Minibinder variants against a cyanobacterial putative restriction endonuclease domain

The target is a putative restriction endonuclease domain-containing protein from Cyanobacteriota.

Target sequence: MTITLAAPLNQIVLSPGSAMTVSGLTWQHYQLLLEELGDDRATRLTYSNGVLEIRMPSQLHEIINRLLSKIIFALAEELELESVDLGSTTWNREDLDQGIEPDSCFFIQNAHRVQGINPDIPSDLPPDLVVEVDIASASDRKLAIYQAPGVPELWVYGKGRVKILDLRGEQVTEAERSLAFPAIASEQLHAWIVLRERETDLMVVKTVRQFCKTLGQ

Starting minibinder: DDLDDDNLNDIVEVTLFLDDDVDPKVDIDTDDDDYVTVTIYLGDGFIVEITTDTFGNPVEVEVEFEYNPDDGTLTITVKVYFIDDDDD

Modelled complex:
């Protein structure tokens, strides 16, 4: 029995907040789907070992993802670090039989290795920090997808809370503090996310900046 | 069942090319408070799994299969409805 996704992919309908996983696909199928979909889409694709996931972010998830990106920028600025925001850039590793399109990804400590708007990123240099919204209920297999290419740190939002995950060891562990921003505790990060429930993103970011200024007293 | 489009929370639709007949098997898992998962087994290890956020609401799921013999396509449609079980 041979089963393939019907092209064109405009015949796939995903409501915001939904995901579809299809098994039995080859790396070549995944690459053709990426080419067909192009860069101008709201969906996020993840492929690992014959399994493709297509996710459509919800409005809440986009709000949180964008807020976390603004928080990261403010932290880098106030803590005198660099930041290169690559958004949902696809990270393909054919040697690992996987491709990953995070909600957001960043270089902080390695920002100097990623300059310009057409950077030539070494194939063995993963982002310093990845943000994923809605991965909190995901299987251990999805967490391993980020660990295998060597991403050291993952921020995961799900079920109204944010967690910081350390991916550097053989086991994923929940970290009390960010690797990219060691002055920042996971509980503080969560408090800023909760503040967004009653404040604008601008007011949350102002609060982040003020907190960082107290660290430098 | 007479589910109204006004209650439709989510729809997922995918079209597949098939070179052979399939007898799809469907598993619907609503045990998670936050998500509903629909798993469709098409044979030979080919699986379509659809997960959607329920936002904590009770849901009802319809899964429809439409086979077009003219071009050998199977369209799978999953519709998720919010259930209004308390109309006070």
């Amino acid at each position: 029995m041979t089963i393939t996704l019907a092209a064109p992919l405009n015949q796939i309908v995903l409501s915001p907040g939904s995901a579809m996983t299809v098994s039995g696909l080859t790396w070549q199928h995944y690459q053709l789907l990426l080419e067909e979909l192009g860069d101008d889409r709201a969906t996020r694709l993840t492929y690992s070992n014959g399994v493709l996931e297509i996710r459509m972010p919800s409005q809440l998830h986009e709000i949180i993802n964008r807020l976390l990106s603004k928080i990261i920028f403010a932290l880098a600025e106030e803590l005198e670090l660099e930041s290169v925001d690559l958004g949902s850039t696809t990270w393909n590793r054919e040697d690992l039989d996987q491709g990953i399109e995070p909600d957001s990804c960043f270089f902080i400590q390695n920002a100097h290795r990623v300059q310009g708007i057409n950077p030539d990123i070494p194939s063995d240099l993963p982002p310093d920090l990845v943000v994923e919204v809605d991965i909190a209920s995901a299987s251990d297999r999805k967490l391993a997808i980020y660990q295998a290419p060597g991403v050291p740190e993952l921020w995961v939002y799900g079920k109204g809370r944010v967690k910081i995950l350390d991916l550097r060891g053989e086991q994923v562990t929940e970290a009390e503090r960010s690797l990219a921003f060691p002055a920042i505790a996971s509980e503080q990060l969560h408090a800023w996310i909760v503040l967004r429930e009653r404040e604008t993103d601008l007011m949350v970011v102002k609060t982040v900046r003020q907190f960082c200024k107290t660290l430098g007293q | 069942d007479d589910l109204d489009d006004d209650n439709l929370n989510d729809i997922v639709e995918v079209t597949l090319f098939l070179d052979d007949d399939v007898d799809p098997k469907v598993d619907i898992d609503t045990d998670d408070d936050d998500y509903v998962t629909v798993t469709i087994y098409l044979g030979d290890g080919f699986i379509v799994e659809i997960t959607t956020d329920t936002f904590g609401n009770p849901v009802e799921v319809e899964v429809e299969f439409e086979y077009n013999p003219d071009d050998g396509t199977l369209t799978i449609t999953v519709k998720v409805y919010f259930i209004d079980d308390d109309d006070d």

Nothing here is measured: the structures are predicted, and every effect on binding is a computational judgement of the modelled interface.

1. The model suggests that D44I with T52S lowers affinity for the target. In the starting design, the binder's loop residue D44 lies against target M1 and hydrogen-bonds to its backbone, while T52, on the binder's fourth strand, bonds to target S18. The variant cannot be placed reliably, so its contacts are unknown. Isoleucine has no side-chain hydrogen bond to offer and serine favors strands less than threonine, so either edit could be responsible. The starting design remains the baseline.

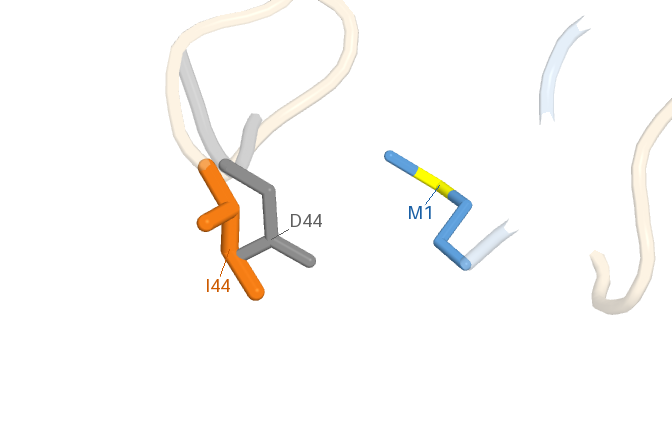
D44I beside target M1, with the old side chain gray, the new one orange and target residues blue, as in all the close-ups. Here and below, any dashes link polar atoms that lie close in one sampled model; the text goes by what most predictions agree on, which may be fewer bonds.

2. For I11L with I50V, predicted affinity stays about where it was. On the binder's first strand, L11 keeps isoleucine's backbone bonding to target S15 and adds a contact with target V13. On the fourth strand, the shorter V50 gives up target M20 and only grazes A19. The gain and loss may cancel, or neither may matter much. Both edits are dropped.

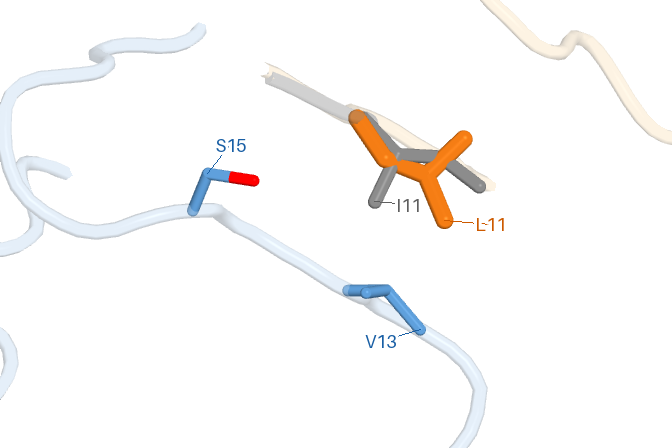
I11L with target V13 and S15.

3. It would seem that E13D leaves predicted affinity essentially unchanged. Like glutamate, aspartate at this first-strand position pairs with the backbone of target V13 and rests against that residue. Binder D44 loses its bond to target M1 and binder F46 its contact with target V22, at no apparent cost. The baseline keeps E13.

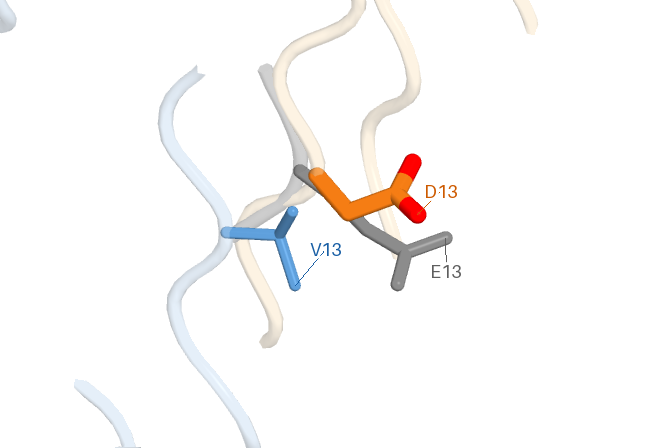
E13D next to target V13.

4. With E13K in place, modelled binding is stronger than for the baseline. Lysine makes the same contacts with target V13, so these do not explain the gain. Since shortening the acid did nothing, charge may matter more than length. Elsewhere, binder D53 gains backbone pairing with target G17 and binder F46 reaches target M1, while the contacts lost with E13D go here too. E13K joins the baseline.

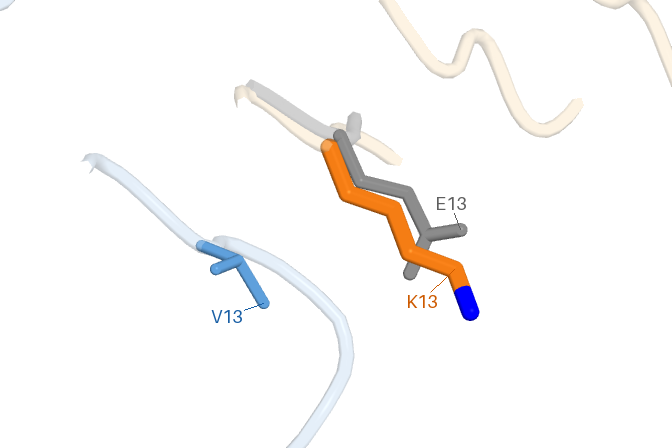
E13K next to target V13.

5. Introduced together, F46L and V48F are predicted to impair binding. Both lie on the binder's fourth strand. F46 sits against target M1, I3 and G24, whereas leucine only brushes I3, V22, S23 and L25. F48 meets target M20 and V22 just as valine did, so its bulk brings no new partner. Binder T15 also loses its hold on target A6 and Q11, suggesting that the repacking disturbs the first strand. Neither edit is kept.

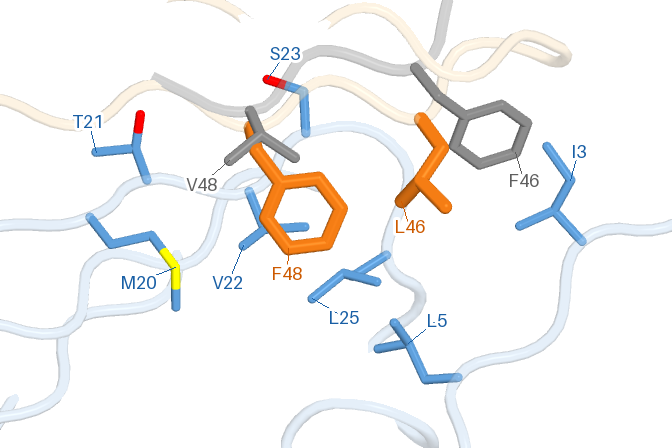
F46L and V48F among target I3, L5, M20, T21, V22, S23 and L25.

6. The effect of I11F with V48L is a drop in computed affinity. F11 keeps the backbone bonds to target S15 and adds target V13, much as L11 did. L48 holds target M20 but loses V22, and the contacts that binder F46 and D53 gained with E13K disappear. Both variants that enlarge V48 fare worse, hinting that a compact side chain fits best, though each carries a second edit. The baseline stands.

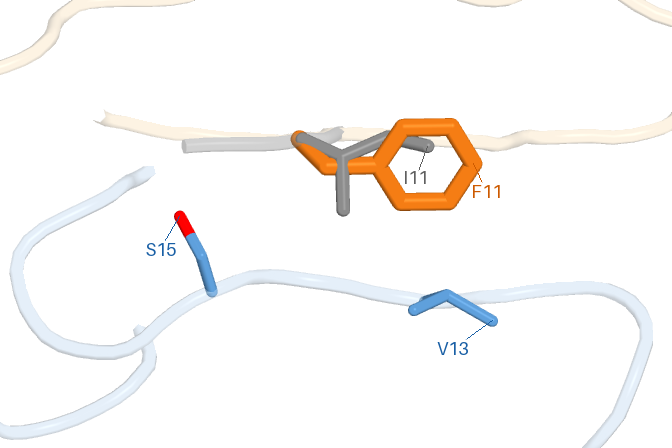
I11F with target V13 and S15.

7. The model suggests that F46I with D53E raises affinity by a large margin. I46 keeps only target I3 of phenylalanine's partners, and binder L16 and L42 lose contact with I3. At the far end of the fourth strand, E53 trades aspartate's backbone pairing with target G17 for packing against G17 and I135. Isoleucine's branching may suit the strand, and glutamate's length may help it reach a new part of the target, but the credit cannot be divided. Both enter the baseline.

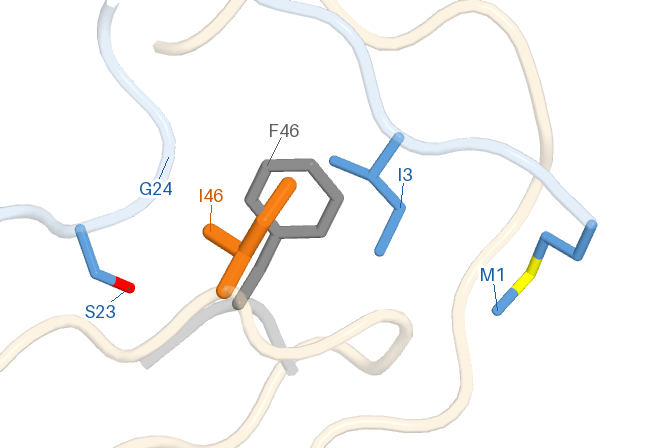
F46I with target M1, I3, S23 and G24.

8. As for D21S, it leaves predicted affinity much as it is. D21, in the loop after the binder's first strand, only skims target M1, and serine finds no lasting partner. The salt bridge from binder D32 to target K159 also goes, without evident penalty. D21 stays.

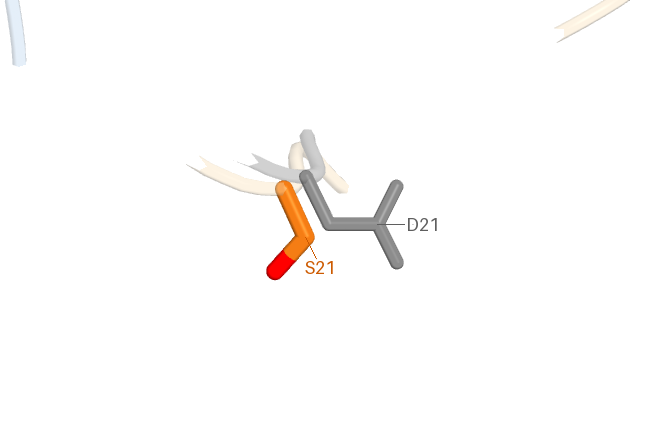
D21S, with no target residue near enough to be drawn.

9. It would seem that E53S leaves modelled affinity lower. Serine loses target I135 and hardly meets G17, and new contacts from binder D10 to target S15 and binder L16 to target I3 do not compensate. This single edit shows that glutamate contributes, probably through its reach, as the shorter aspartate also missed I135. E53 is retained.

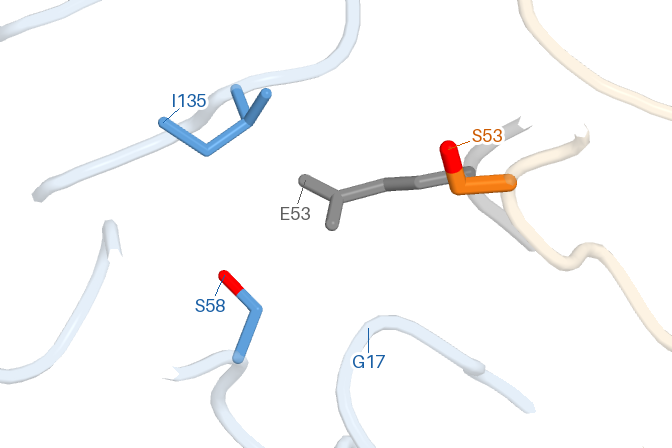
E53S with target G17, S58 and I135.

10. With K13Q and I46L in place, predicted binding is weaker than for the baseline. Q13 preserves the contacts with target V13 but has no charge. L46 touches target M1 as well as I3, while binder L18 loses I3. The result would fit a preference for positive charge at 13 or for a beta-branched residue at 46, but it cannot distinguish them. Both edits are discarded.

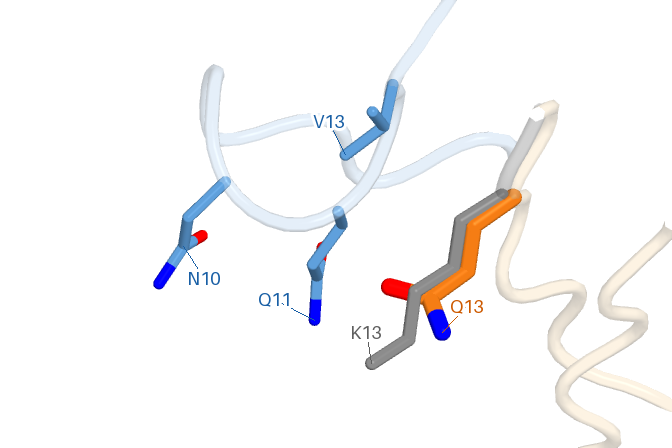
K13Q with target N10, Q11 and V13.

11. When introduced into this binder, V12R and D21M severely impair predicted binding. V12, on the first strand, lies against target L14, but arginine merely brushes target V13. Its binder neighbors suffer too: D10 loses its packing and I11 its backbone pairing with target S15, and K13 no longer rests on target V13. M21 has no stable target contact. Since position 21 tolerated serine, the likelier cause is a long, charged side chain in a hydrophobic site. The baseline is unchanged.

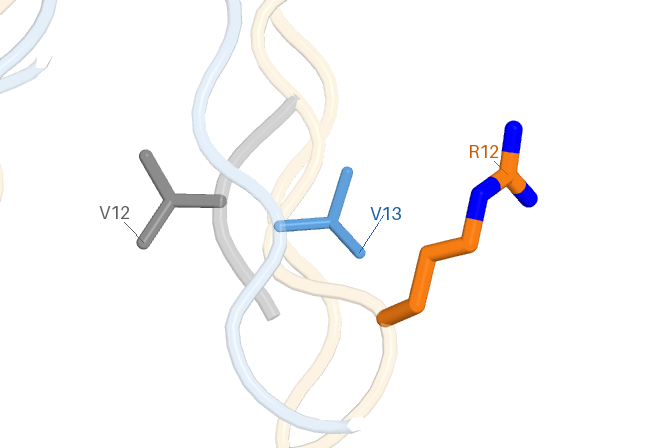
V12R near target V13, with the old binder superposed on the new pose.

12. The effect of T51V is a rise in computed affinity. Both residues pair with the backbone of target A19, so the contacts offer no explanation. Valine replaces threonine's hydroxyl with a methyl, which may stabilize the fourth strand or suit less polar surroundings. T51V is carried forward.

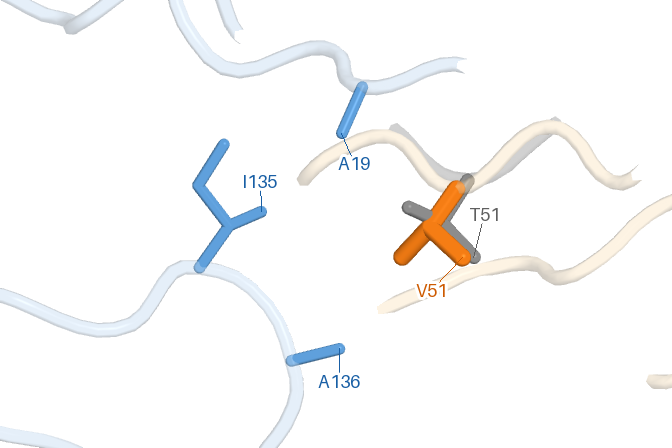
T51V with target A19, I135 and A136.

13. The model suggests that D2E with F17P leaves affinity far lower. Binder position 2 has no persistent target contact as either acid. In the baseline, F17 on the first strand pairs with the backbone of target A6 and lies against A7 and N10. P17 instead meets target T4 and L5, without that pairing, and binder E53 loses target G17. Proline lacks both an amide hydrogen and an aromatic face, making it the main suspect. Neither edit is kept.

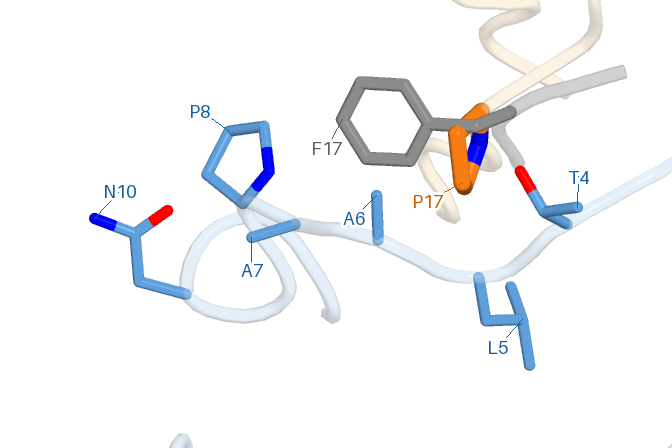
F17P with target T4, L5, A6, A7, P8 and N10.

14. For D19N with D20Q, predicted affinity improves. Both sit in the loop after the binder's first strand. N19 keeps aspartate's hydrogen bonds and packing with target T4, and adds contact with I3 and a bond to the backbone of T2. Q20 lies against target I3, where D20 met M1. Binder E53 loses target G17. Amides can donate hydrogen bonds to backbone carbonyls, and removing charge may ease repulsion in this acidic loop. Both edits join the baseline.

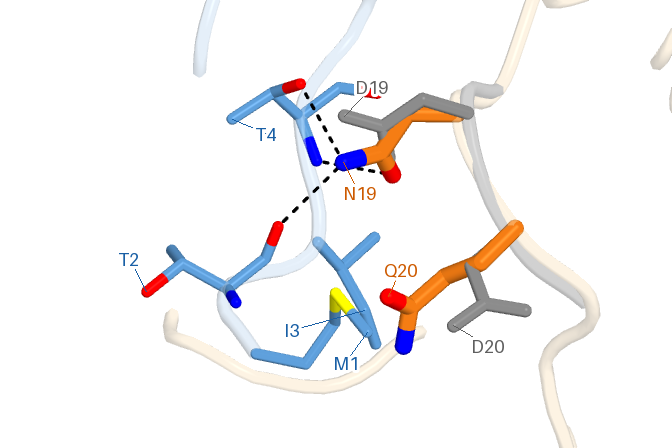
D19N and D20Q with target M1, T2, I3 and T4.

15. It would seem that F17P with T52I leaves predicted affinity much lower. This time P17 does pair with the backbone of target A6 and packs against it, but phenylalanine's contacts with A7 and N10 are again lost. I52 gives up threonine's contact with target S18. Along the first strand, binder I11 loses its pairing with target S15, binder V12 loses target M20 and binder V14 loses target L9. Proline may disrupt the strand more widely, though it is never tested alone. Both edits are dropped.

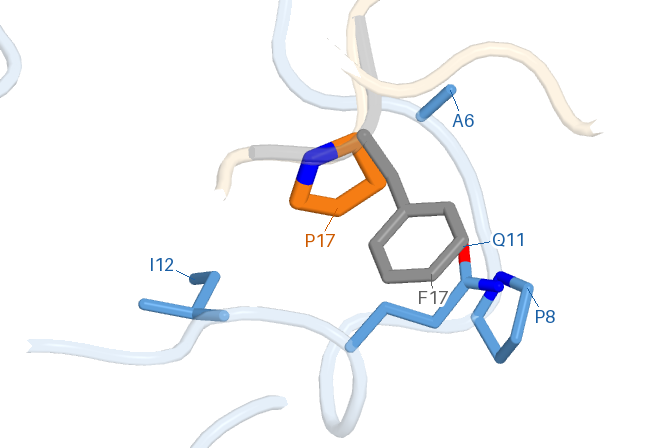
F17P with target A6, P8, Q11 and I12, the old binder superposed on the new pose.

The best design is variant 14, carrying E13K, D19N, D20Q, F46I, T51V and D53E. Its interface is confidently modelled, and it is predicted to bind far better than the starting design.

Final minibinder: DDLDDDNLNDIVKVTLFLNQDVDPKVDIDTDDDDYVTVTIYLGDGIIVEIVTETFGNPVEVEVEFEYNPDDGTLTITVKVYFIDDDDD

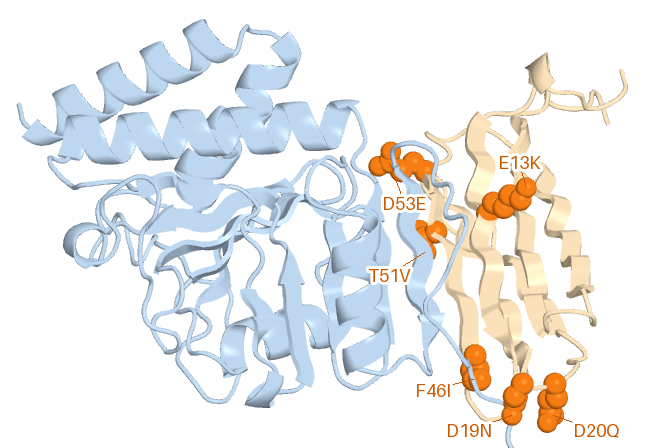
The final complex, with the target pale blue, the binder pale orange and side chains that differ from the start as orange spheres.

Against this target, the predictions favor a binder that pairs backbones along two stretches: binder residues 11 to 19 with the target's extended N-terminal segment, and binder residues 47 to 51 with the target strand from A19 to S23. Hydrophobic side chains at binder positions 12, 14, 16, 18, 46, 48 and 50 cover target I3, L5, L9, L14, M20 and V22, with compact, branched residues apparently preferred at 12, 46 and 48.

Around this core, the predictions favor lysine at binder position 13, phenylalanine at 17, neutral amides at 19 and 20, and valine at 51. Glutamate at 53 reaches target I135 and, in the final model, hydrogen-bonds to target H61. Serine at 53 is disfavored on its own. On the evidence of paired edits, it also seems best to avoid proline at 17, arginine at 12, leucine at 46, extra bulk at 48, and replacing D44 or T52.